The target is a DUF4351 domain-containing protein from unclassified Dorea.

Target sequence: MKDSQKKSTVLEGYTYFVEKVRENQRQEMNLEEAVDSAIKDCIDNHVLEDFFKNRRDEVKKMTHLDYTWEKRERLIRMEEYADGKAEGMREGEAAGMLKGKAAGIREGEAVGKLKGKIDSLMEILQELGDVPEALQTRIKSEKDLQVLTSWLKAVARADSVEEFQAKAGLL

Starting binder sequence: SGLLEDIDGGLDEIIQSINNAPSDKALEVFQLFGIKLHIIRLKYEDVADSGDSQKEKERKKRPIRKQFEKLMREFRKARAALN

Predicted complex (target, then binder):
């Protein structure tokens, strides 16, 4: 029995596999192509052959990009941030209700909803990349809650600031 | 900062488990986790070596960190079950 040799052969196979993937990437394959080609090379050259024959599909699945979790998290943060900002504004205005200013309370609630949506939109955009000053000014000046809501929906589906601008019609 | 160090620490942990595997079944399972983590490391390298801004690189590393953390939780669970 050669337990240390068997384990050493596994580790040498890892090194061979990873180097083949890197070689394939230098030949301009994307990661999925590079991994699949490296698995074939390993099988053809008897490097971890039985392992790769039995696990090829499972190993290839690790190359897939999972943007769904990131987009879902982005949407959840956007909704929670806007709701938290609006709630904080309502709590401050509840303290002011002792003064009996109904019109001021309605105006304060509208301003708080605008600010909450603007802050959420700006935070998410800043996570996507650099936000041009002109775009920041346009967003911060928007007074229509329906427009801001549509922009929040657009940014949730965007992978870049430029894509957001295209989806929002701000190019 | 830290994701590559964390991944390499995870690789060391899996390699140690390969070296101390109590059965052929455990060895095969630990081998699978090792290969999966190597692929996660290659994903990290693609982001790190890209021409993206530092802010964009950090954004792209987040799903990689989540994948790494999930893989390590699954690995430790499997190791406990196979010991």
């Amino acid at each position: 029995m050669k337990d240390s040799q068997k384990k050493s052969t596994v580790l040498e196979g890892y090194t061979y596999f990873v180097e083949k993937v890197r070689e394939n990437q230098r030949q301009e394959m994307n990661l999925e192509e590079a991994v699949d080609s490296a698995i074939k090379d390993c099988i053809d050259n008897h490097v971890l052959e039985d392992f790769f024959k039995n696990r090829r599909d499972e190993v290839k699945k690790m190359t897939h990009l999972d943007y769904t979790w990131e987009k879902r998290e982005r949407l959840i943060r956007m909704e929670e941030y806007a709701d938290g900002k609006a709630e904080g504004m309502r709590e401050g205005e509840a303290a002011g209700m002792l003064k009996g200013k109904a019109a001021g309370i309605r105006e304060g609630e509208a301003v708080g909803k605008l600010k909450g949506k603007i802050d959420s939109l700006m935070e998410i955009l800043q996570e996507l990349g650099d936000v041009p000053e002109a775009l920041q000014t346009r967003i911060k000046s928007e007074k229509d809650l329906q427009v801001l809501t549509s922009w929040l929906k657009a940014v949730a589906r965007a992978d870049s600031v430029e894509e957001f601008q295209a989806k929002a019609g701000l190019l | 900062s830290g994701l590559l160090e964390d991944i390499d620490g995870g690789l060391d942990e899996i390699i140690q488990s390969i070296n101390n595997a109590p059965s052929d079944k455990a060895l095969e399972v630990f081998q699978l986790f090792g290969i999966k983590l190597h692929i996660i490391r290659l994903k990290y390298e693609d982001v790190a070596d890209s021409g993206d801004s530092q802010k964009e690189k950090e954004r792209k590393k987040r799903p990689i960190r989540k994948q790494f953390e999930k893989l390590m939780r699954e690995f430790r669970k499997a190791r406990a079950a196979l010991n």

Every structure here is a computed model, and every outcome comes from an interface score given by a structure prediction model; no experiment has confirmed any of them.

### Trial 1: K36→I

The mutation K36→I is predicted to bind much worse, so K36 stayed. This binder residue sits on helix 2, where its side chain packed against the target's E58 and M62 and formed a salt bridge with E58. Isoleucine is nonpolar and cannot form that charge pair, which probably explains part of the loss. The variant's interface was not modelled with confidence, so its new contacts cannot be read.

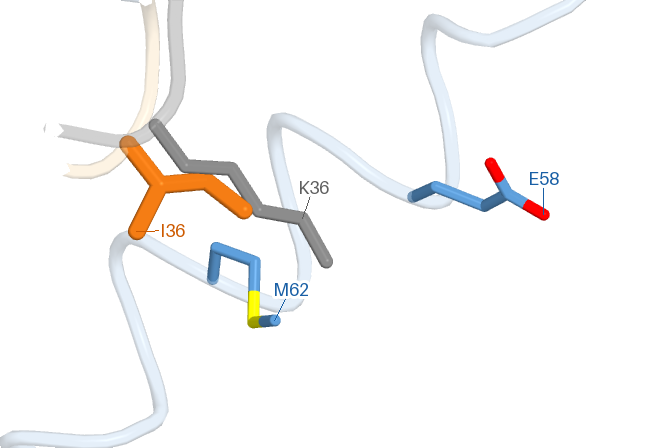
Close-up of K36→I, with the old side chain in gray, the new one in orange and the target's E58 and M62 in blue. The close-ups each come from a single predicted structure, whose polar contacts are dashed; some don't hold up in repeat predictions, and the text doesn't count them.

### Trial 2: L42→N

L42→N scored far below the best design so far and was not kept. On binder helix 2, L42 packed against V21 and L31 of the target, a nonpolar contact. Asparagine is smaller and polar, so it likely gives up much of that packing. The model offered no dependable placement for the variant, and whether N42 found any replacement contact is unknown.

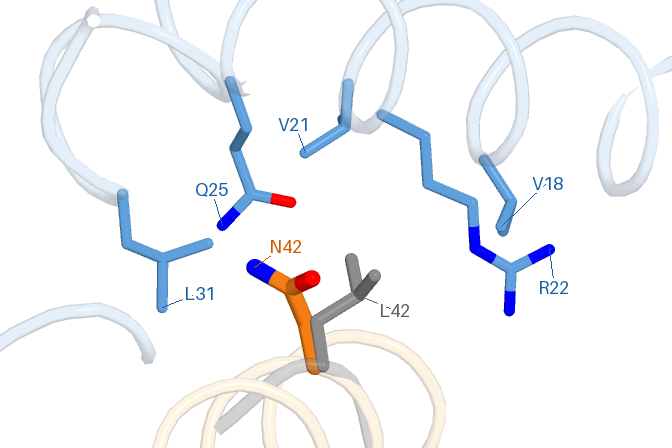
Close-up of L42→N, the variant laid onto the earlier design's pose, with the target's V18, V21, R22, Q25 and L31.

### Trial 3: K55→A

With K55→A, predicted binding was essentially unchanged, and the best design so far stayed as it was. K55 lies on binder helix 3 and had no lasting contact with the target; A55 had none either. Trimming a side chain that does not take part in the interface would be expected to matter little. The binder's D24 did come near the target's D3, a pairing of like charges, but without a visible effect on the outcome.

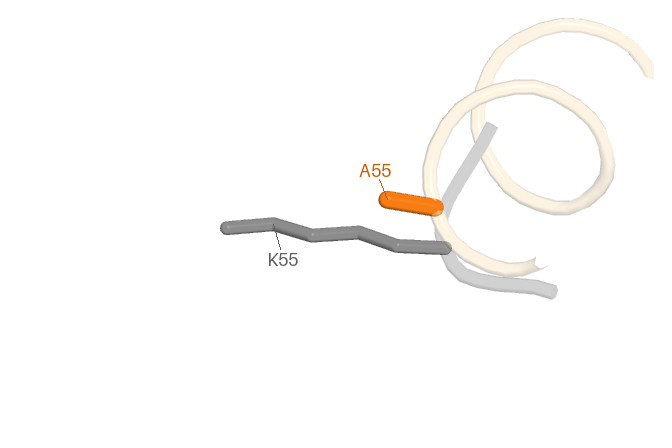
Close-up of K55→A, the old binder laid onto the new pose, with no target residue close enough to be drawn.

### Trial 4: K36→R

K36→R is predicted to bind worse than the best design so far, which therefore kept its lysine. Arginine preserves the positive charge, yet in the model R36 packed only against the target's M62. The salt bridge and packing with E58 were gone, and a new contact between the binder's I18 and the target's V10 did not make up for them. Positive charge alone seems not to be enough here; the side chain must also pair with E58, as lysine does.

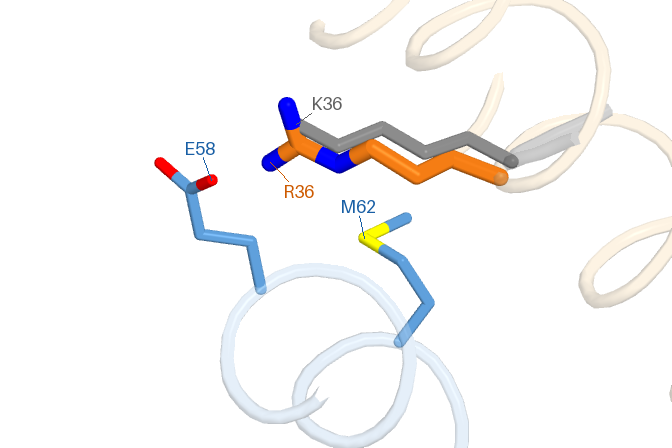
Close-up of K36→R, with the target's E58 and M62.

### Trial 5: Q31→R

The mutation Q31→R is predicted to diminish binding, and Q31 was retained. This helix 2 residue packed among V10, Y14, L48 and F51 of the target, while its backbone hydrogen-bonded to Y14. Arginine brings a larger, charged side chain into mostly nonpolar surroundings, a likely reason for the drop. The variant's pose was too uncertain to show where R31 went.

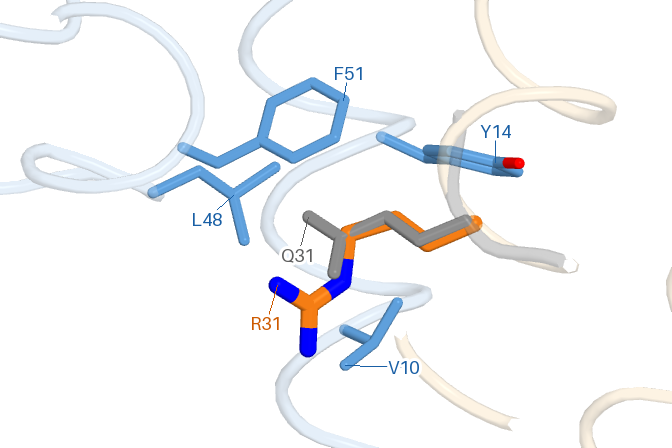
Close-up of Q31→R, with the target's V10, Y14, L48 and F51.

### Trial 6: I39→M

Predicted binding was much weaker with I39→M, so the isoleucine remained. I39, on binder helix 2, packed against the target's V35, V59, M62 and T63. Methionine is also nonpolar, so polarity does not account for the result; its longer, unbranched shape may suit this crowded spot less well. No trustworthy pose was available to test that idea.

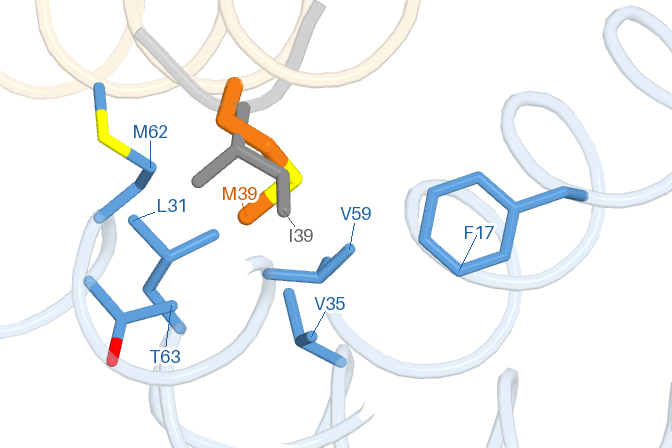
Close-up of I39→M, with the target's F17, L31, V35, V59, M62 and T63.

### Trial 7: P63→H

P63→H is predicted to bind better, and H63 was carried forward into the best design so far. On helix 3, P63 had only grazed the target's D66. The histidine side chain hydrogen-bonded to the backbone of D66 and to W69, and packed against Y67, W69 and E70. A polar, aromatic side chain can combine both kinds of contact, which probably helped. Elsewhere, the binder's H38 gained a hydrogen bond to the target's Y14, while D24 again came near D3.

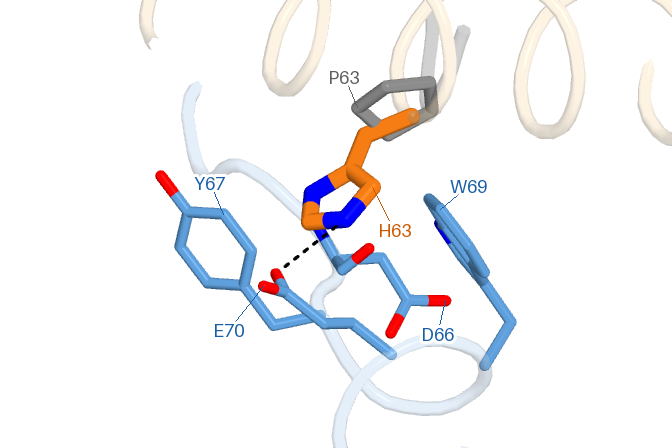
Close-up of P63→H, with the target's D66, Y67, W69 and E70.

### Trial 8: E28→Q

E28→Q scored below the best design so far and was dropped. E28, on binder helix 2, packed against F51 and formed a salt bridge with R55 of the target. Glutamine is similar in size but uncharged, and Q28 held no lasting contact. Losing the charge pair is a plausible cause, although the binder's K43 also lost its packing against T63.

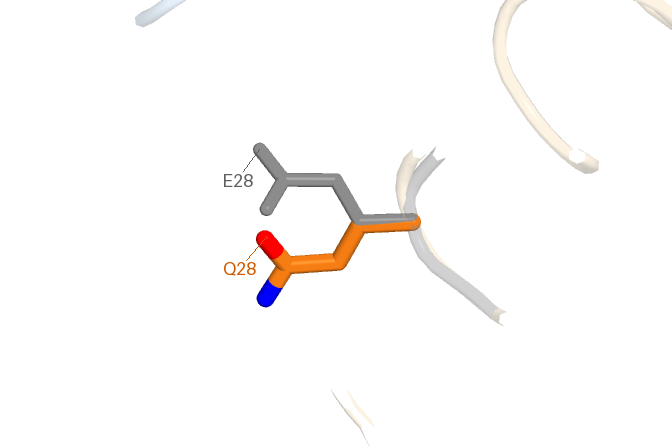
Close-up of E28→Q, the old binder laid onto the new pose, with no target residue close enough to be drawn.

### Trial 9: I39→M

This mutation had been tried before H63 was in place; on the newer background, I39→M was again predicted to bind far worse. The isoleucine stayed, with its packing against the target's V35, V59, M62 and T63. The repeat suggests that the preference for isoleucine over methionine does not depend on residue 63. Once more the variant's pose was unreliable, so the poorer fit of methionine's shape remains an inference.

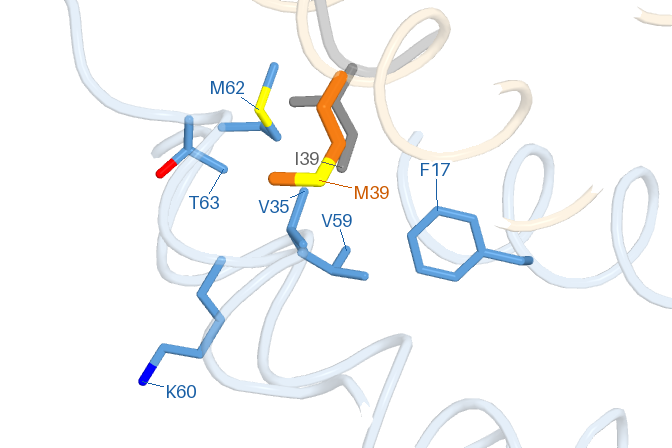
Close-up of I39→M, the variant laid onto the earlier design's pose, with the target's F17, V35, V59, K60, M62 and T63.

### Trial 10: N19→L

Predicted binding was improved by N19→L, and L19 joined H63 in the best design so far. At this helix 1 position, the binder's backbone hydrogen-bonded to the target's K7 both before and after the change. What the leucine side chain added was packing against the target's L11, a nonpolar match that likely explains the gain. The neighboring I18 also picked up packing against V10.

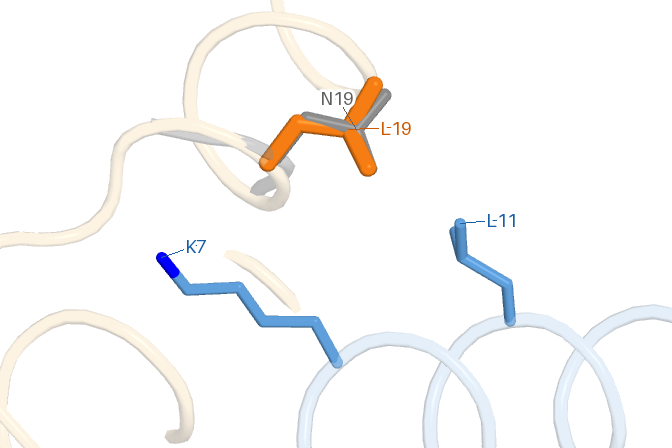
Close-up of N19→L, with the target's K7 and L11.

### Trial 11: I18→R

I18→R is predicted to bind far worse, and I18 was kept. The isoleucine, on binder helix 1, packed against V10 and L11 of the target. R18 instead packed against Y14, and its side chain hydrogen-bonded to the backbone of V10. That new bond did not rescue the score, perhaps because a charged side chain had replaced a nonpolar one beside V10 and L11. The binder's K43 also lost packing against L65.

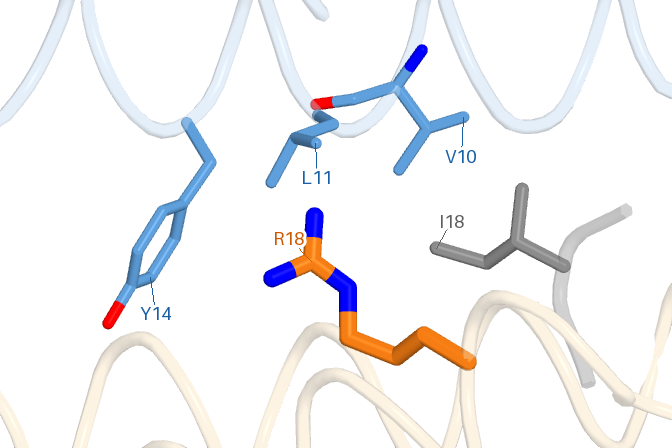
Close-up of I18→R, with the target's V10, L11 and Y14.

### Trial 12: R62→Y

For R62→Y, the prediction was about level with the best design so far, so arginine stayed. R62, on helix 3, had no lasting target contact. Tyrosine packed against W69, an aromatic pairing, and the binder's Q67 gained packing against M62. The contacts do not explain why these additions brought no predicted benefit.

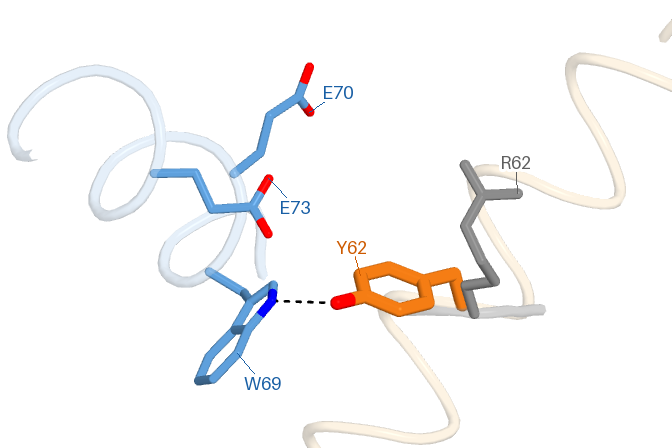
Close-up of R62→Y, with the target's W69, E70 and E73.

### Trial 13: L11→I

The binder's own L11, not to be confused with the target's L11, was changed to isoleucine, and predicted binding was reduced. Leucine was kept. On helix 1, it had only a marginal contact with the target's Y14, and I11 had no lasting one. The hydrogen bond from the binder's H38 to Y14 also disappeared. With so little direct contact at stake, the reason remains unclear.

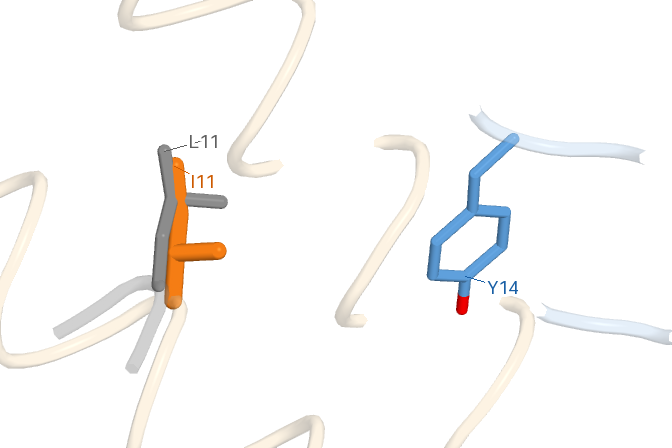
Close-up of the binder's L11→I, with the target's Y14.

### Trial 14: H63→K

H63→K is predicted to weaken binding, so the histidine gained earlier was retained. In the best design so far, H63 packed against D66 and its side chain hydrogen-bonded to that residue's backbone. K63 still packed there and formed a salt bridge with D66, but the hydrogen bond to the backbone was lost. Of proline, lysine and histidine, only histidine showed that bond, which may be why it scored best.

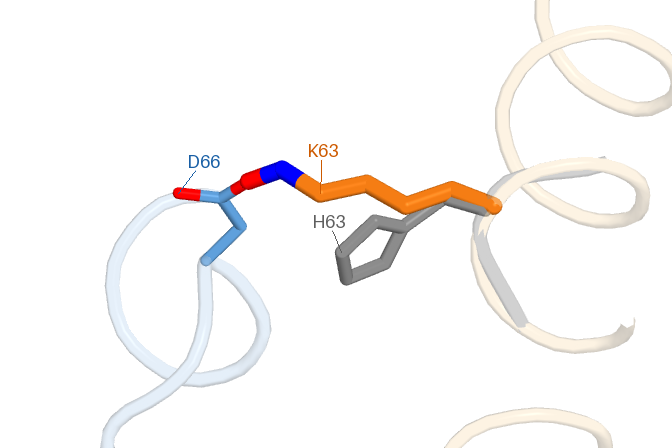
Close-up of H63→K, the old binder laid onto the new pose, with the target's D66.

### Trial 15: G34→F

The result for G34→F was far below the best design so far, and glycine stayed. G34, on binder helix 2, lay at the edge of contact with the target's Y14. Phenylalanine packed against Y14, as did the binder's I18 and Q31, but I18 lost V10 and L11, and Q31 lost L48. The bulky ring may have gained its own contact at the expense of its neighbors'.

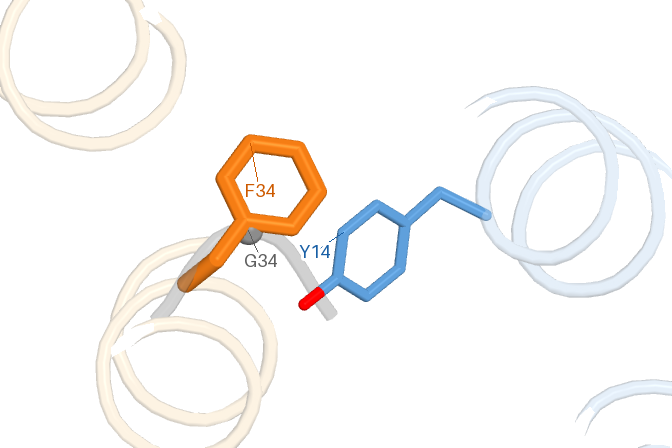
Close-up of G34→F, with the target's Y14.

### Trial 16: G34→L

G34→L is predicted to boost binding greatly, and L34 became part of the best design so far, alongside H63 and L19. Leucine also packed against the target's Y14, and the binder's pose shifted. It is nonpolar like phenylalanine but smaller, which may let it fill the space with less disturbance. The salt bridge between the binder's E28 and the target's R55 was lost, yet the overall prediction still rose.

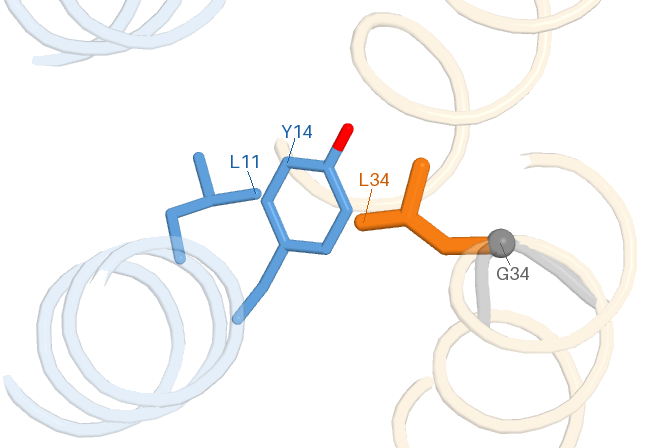
Close-up of G34→L, the old binder laid onto the new pose, with the target's L11 and Y14.

### Trial 17: L42→Y

L42→Y left predicted binding unchanged, and leucine was kept. Tyrosine packed against V21, R22 and L31 of the target, and its side chain hydrogen-bonded to the backbone of V18. The pose shifted, and the binder's K43 lost packing against L31. Unlike asparagine, tyrosine retained broad packing here, which may be why it was tolerated.

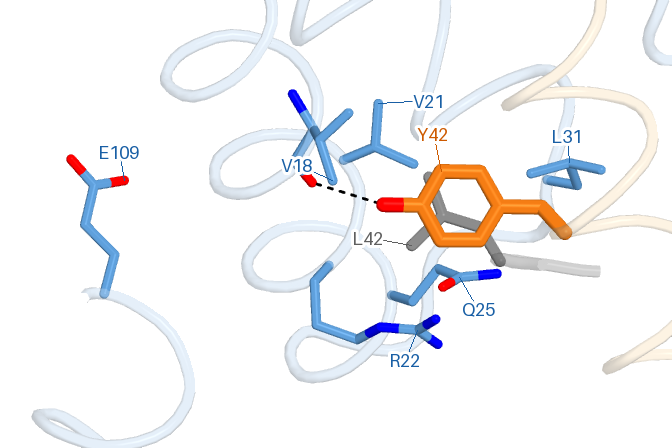
Close-up of L42→Y, with the target's V18, V21, R22, Q25, L31 and E109.

### What this target wants from a binder

The overall best design is the one reached with G34→L, which combines P63→H, N19→L and G34→L. It is predicted to bind far better than the starting binder.

Final binder sequence: SGLLEDIDGGLDEIIQSILNAPSDKALEVFQLFLIKLHIIRLKYEDVADSGDSQKEKERKKRHIRKQFEKLMREFRKARAALN

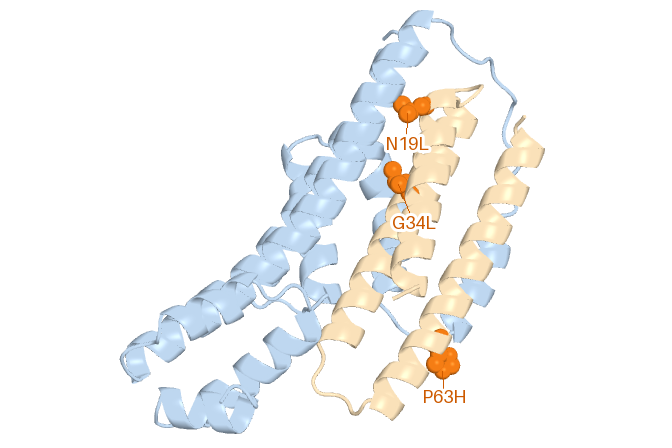
The whole final complex, with the target in pale blue, the binder in pale orange and the side chains that differ from the start as orange spheres.

Binder helices 1 and 2 carry most of the modelled interface. The predictions favor nonpolar side chains at 18 and 19, near the target's V10 and L11, and specifically isoleucine at 39, where methionine failed twice. Position 42 appears to want a side chain that packs against V21 and L31: leucine and tyrosine scored alike, while asparagine fared far worse. At 34, leucine suits the space beside Y14, but phenylalanine does not, so nonpolar character must come with the right size.

Charge matters in particular places. Lysine at 36 is favored for its pairing with E58, and arginine was no substitute. Glutamine at 31 is preferred to arginine. Glutamate at 28 outscored glutamine, though its salt bridge with R55 later vanished in a better-scoring design, so that bond may not be essential.

On helix 3, histidine at 63 is favored over proline and lysine near D66, while positions 55 and 62 tolerated the changes tried. The predictions advise against placing charge among the nonpolar contacts at 18 or 31, and against counting contacts alone: several variants gained one without any predicted benefit.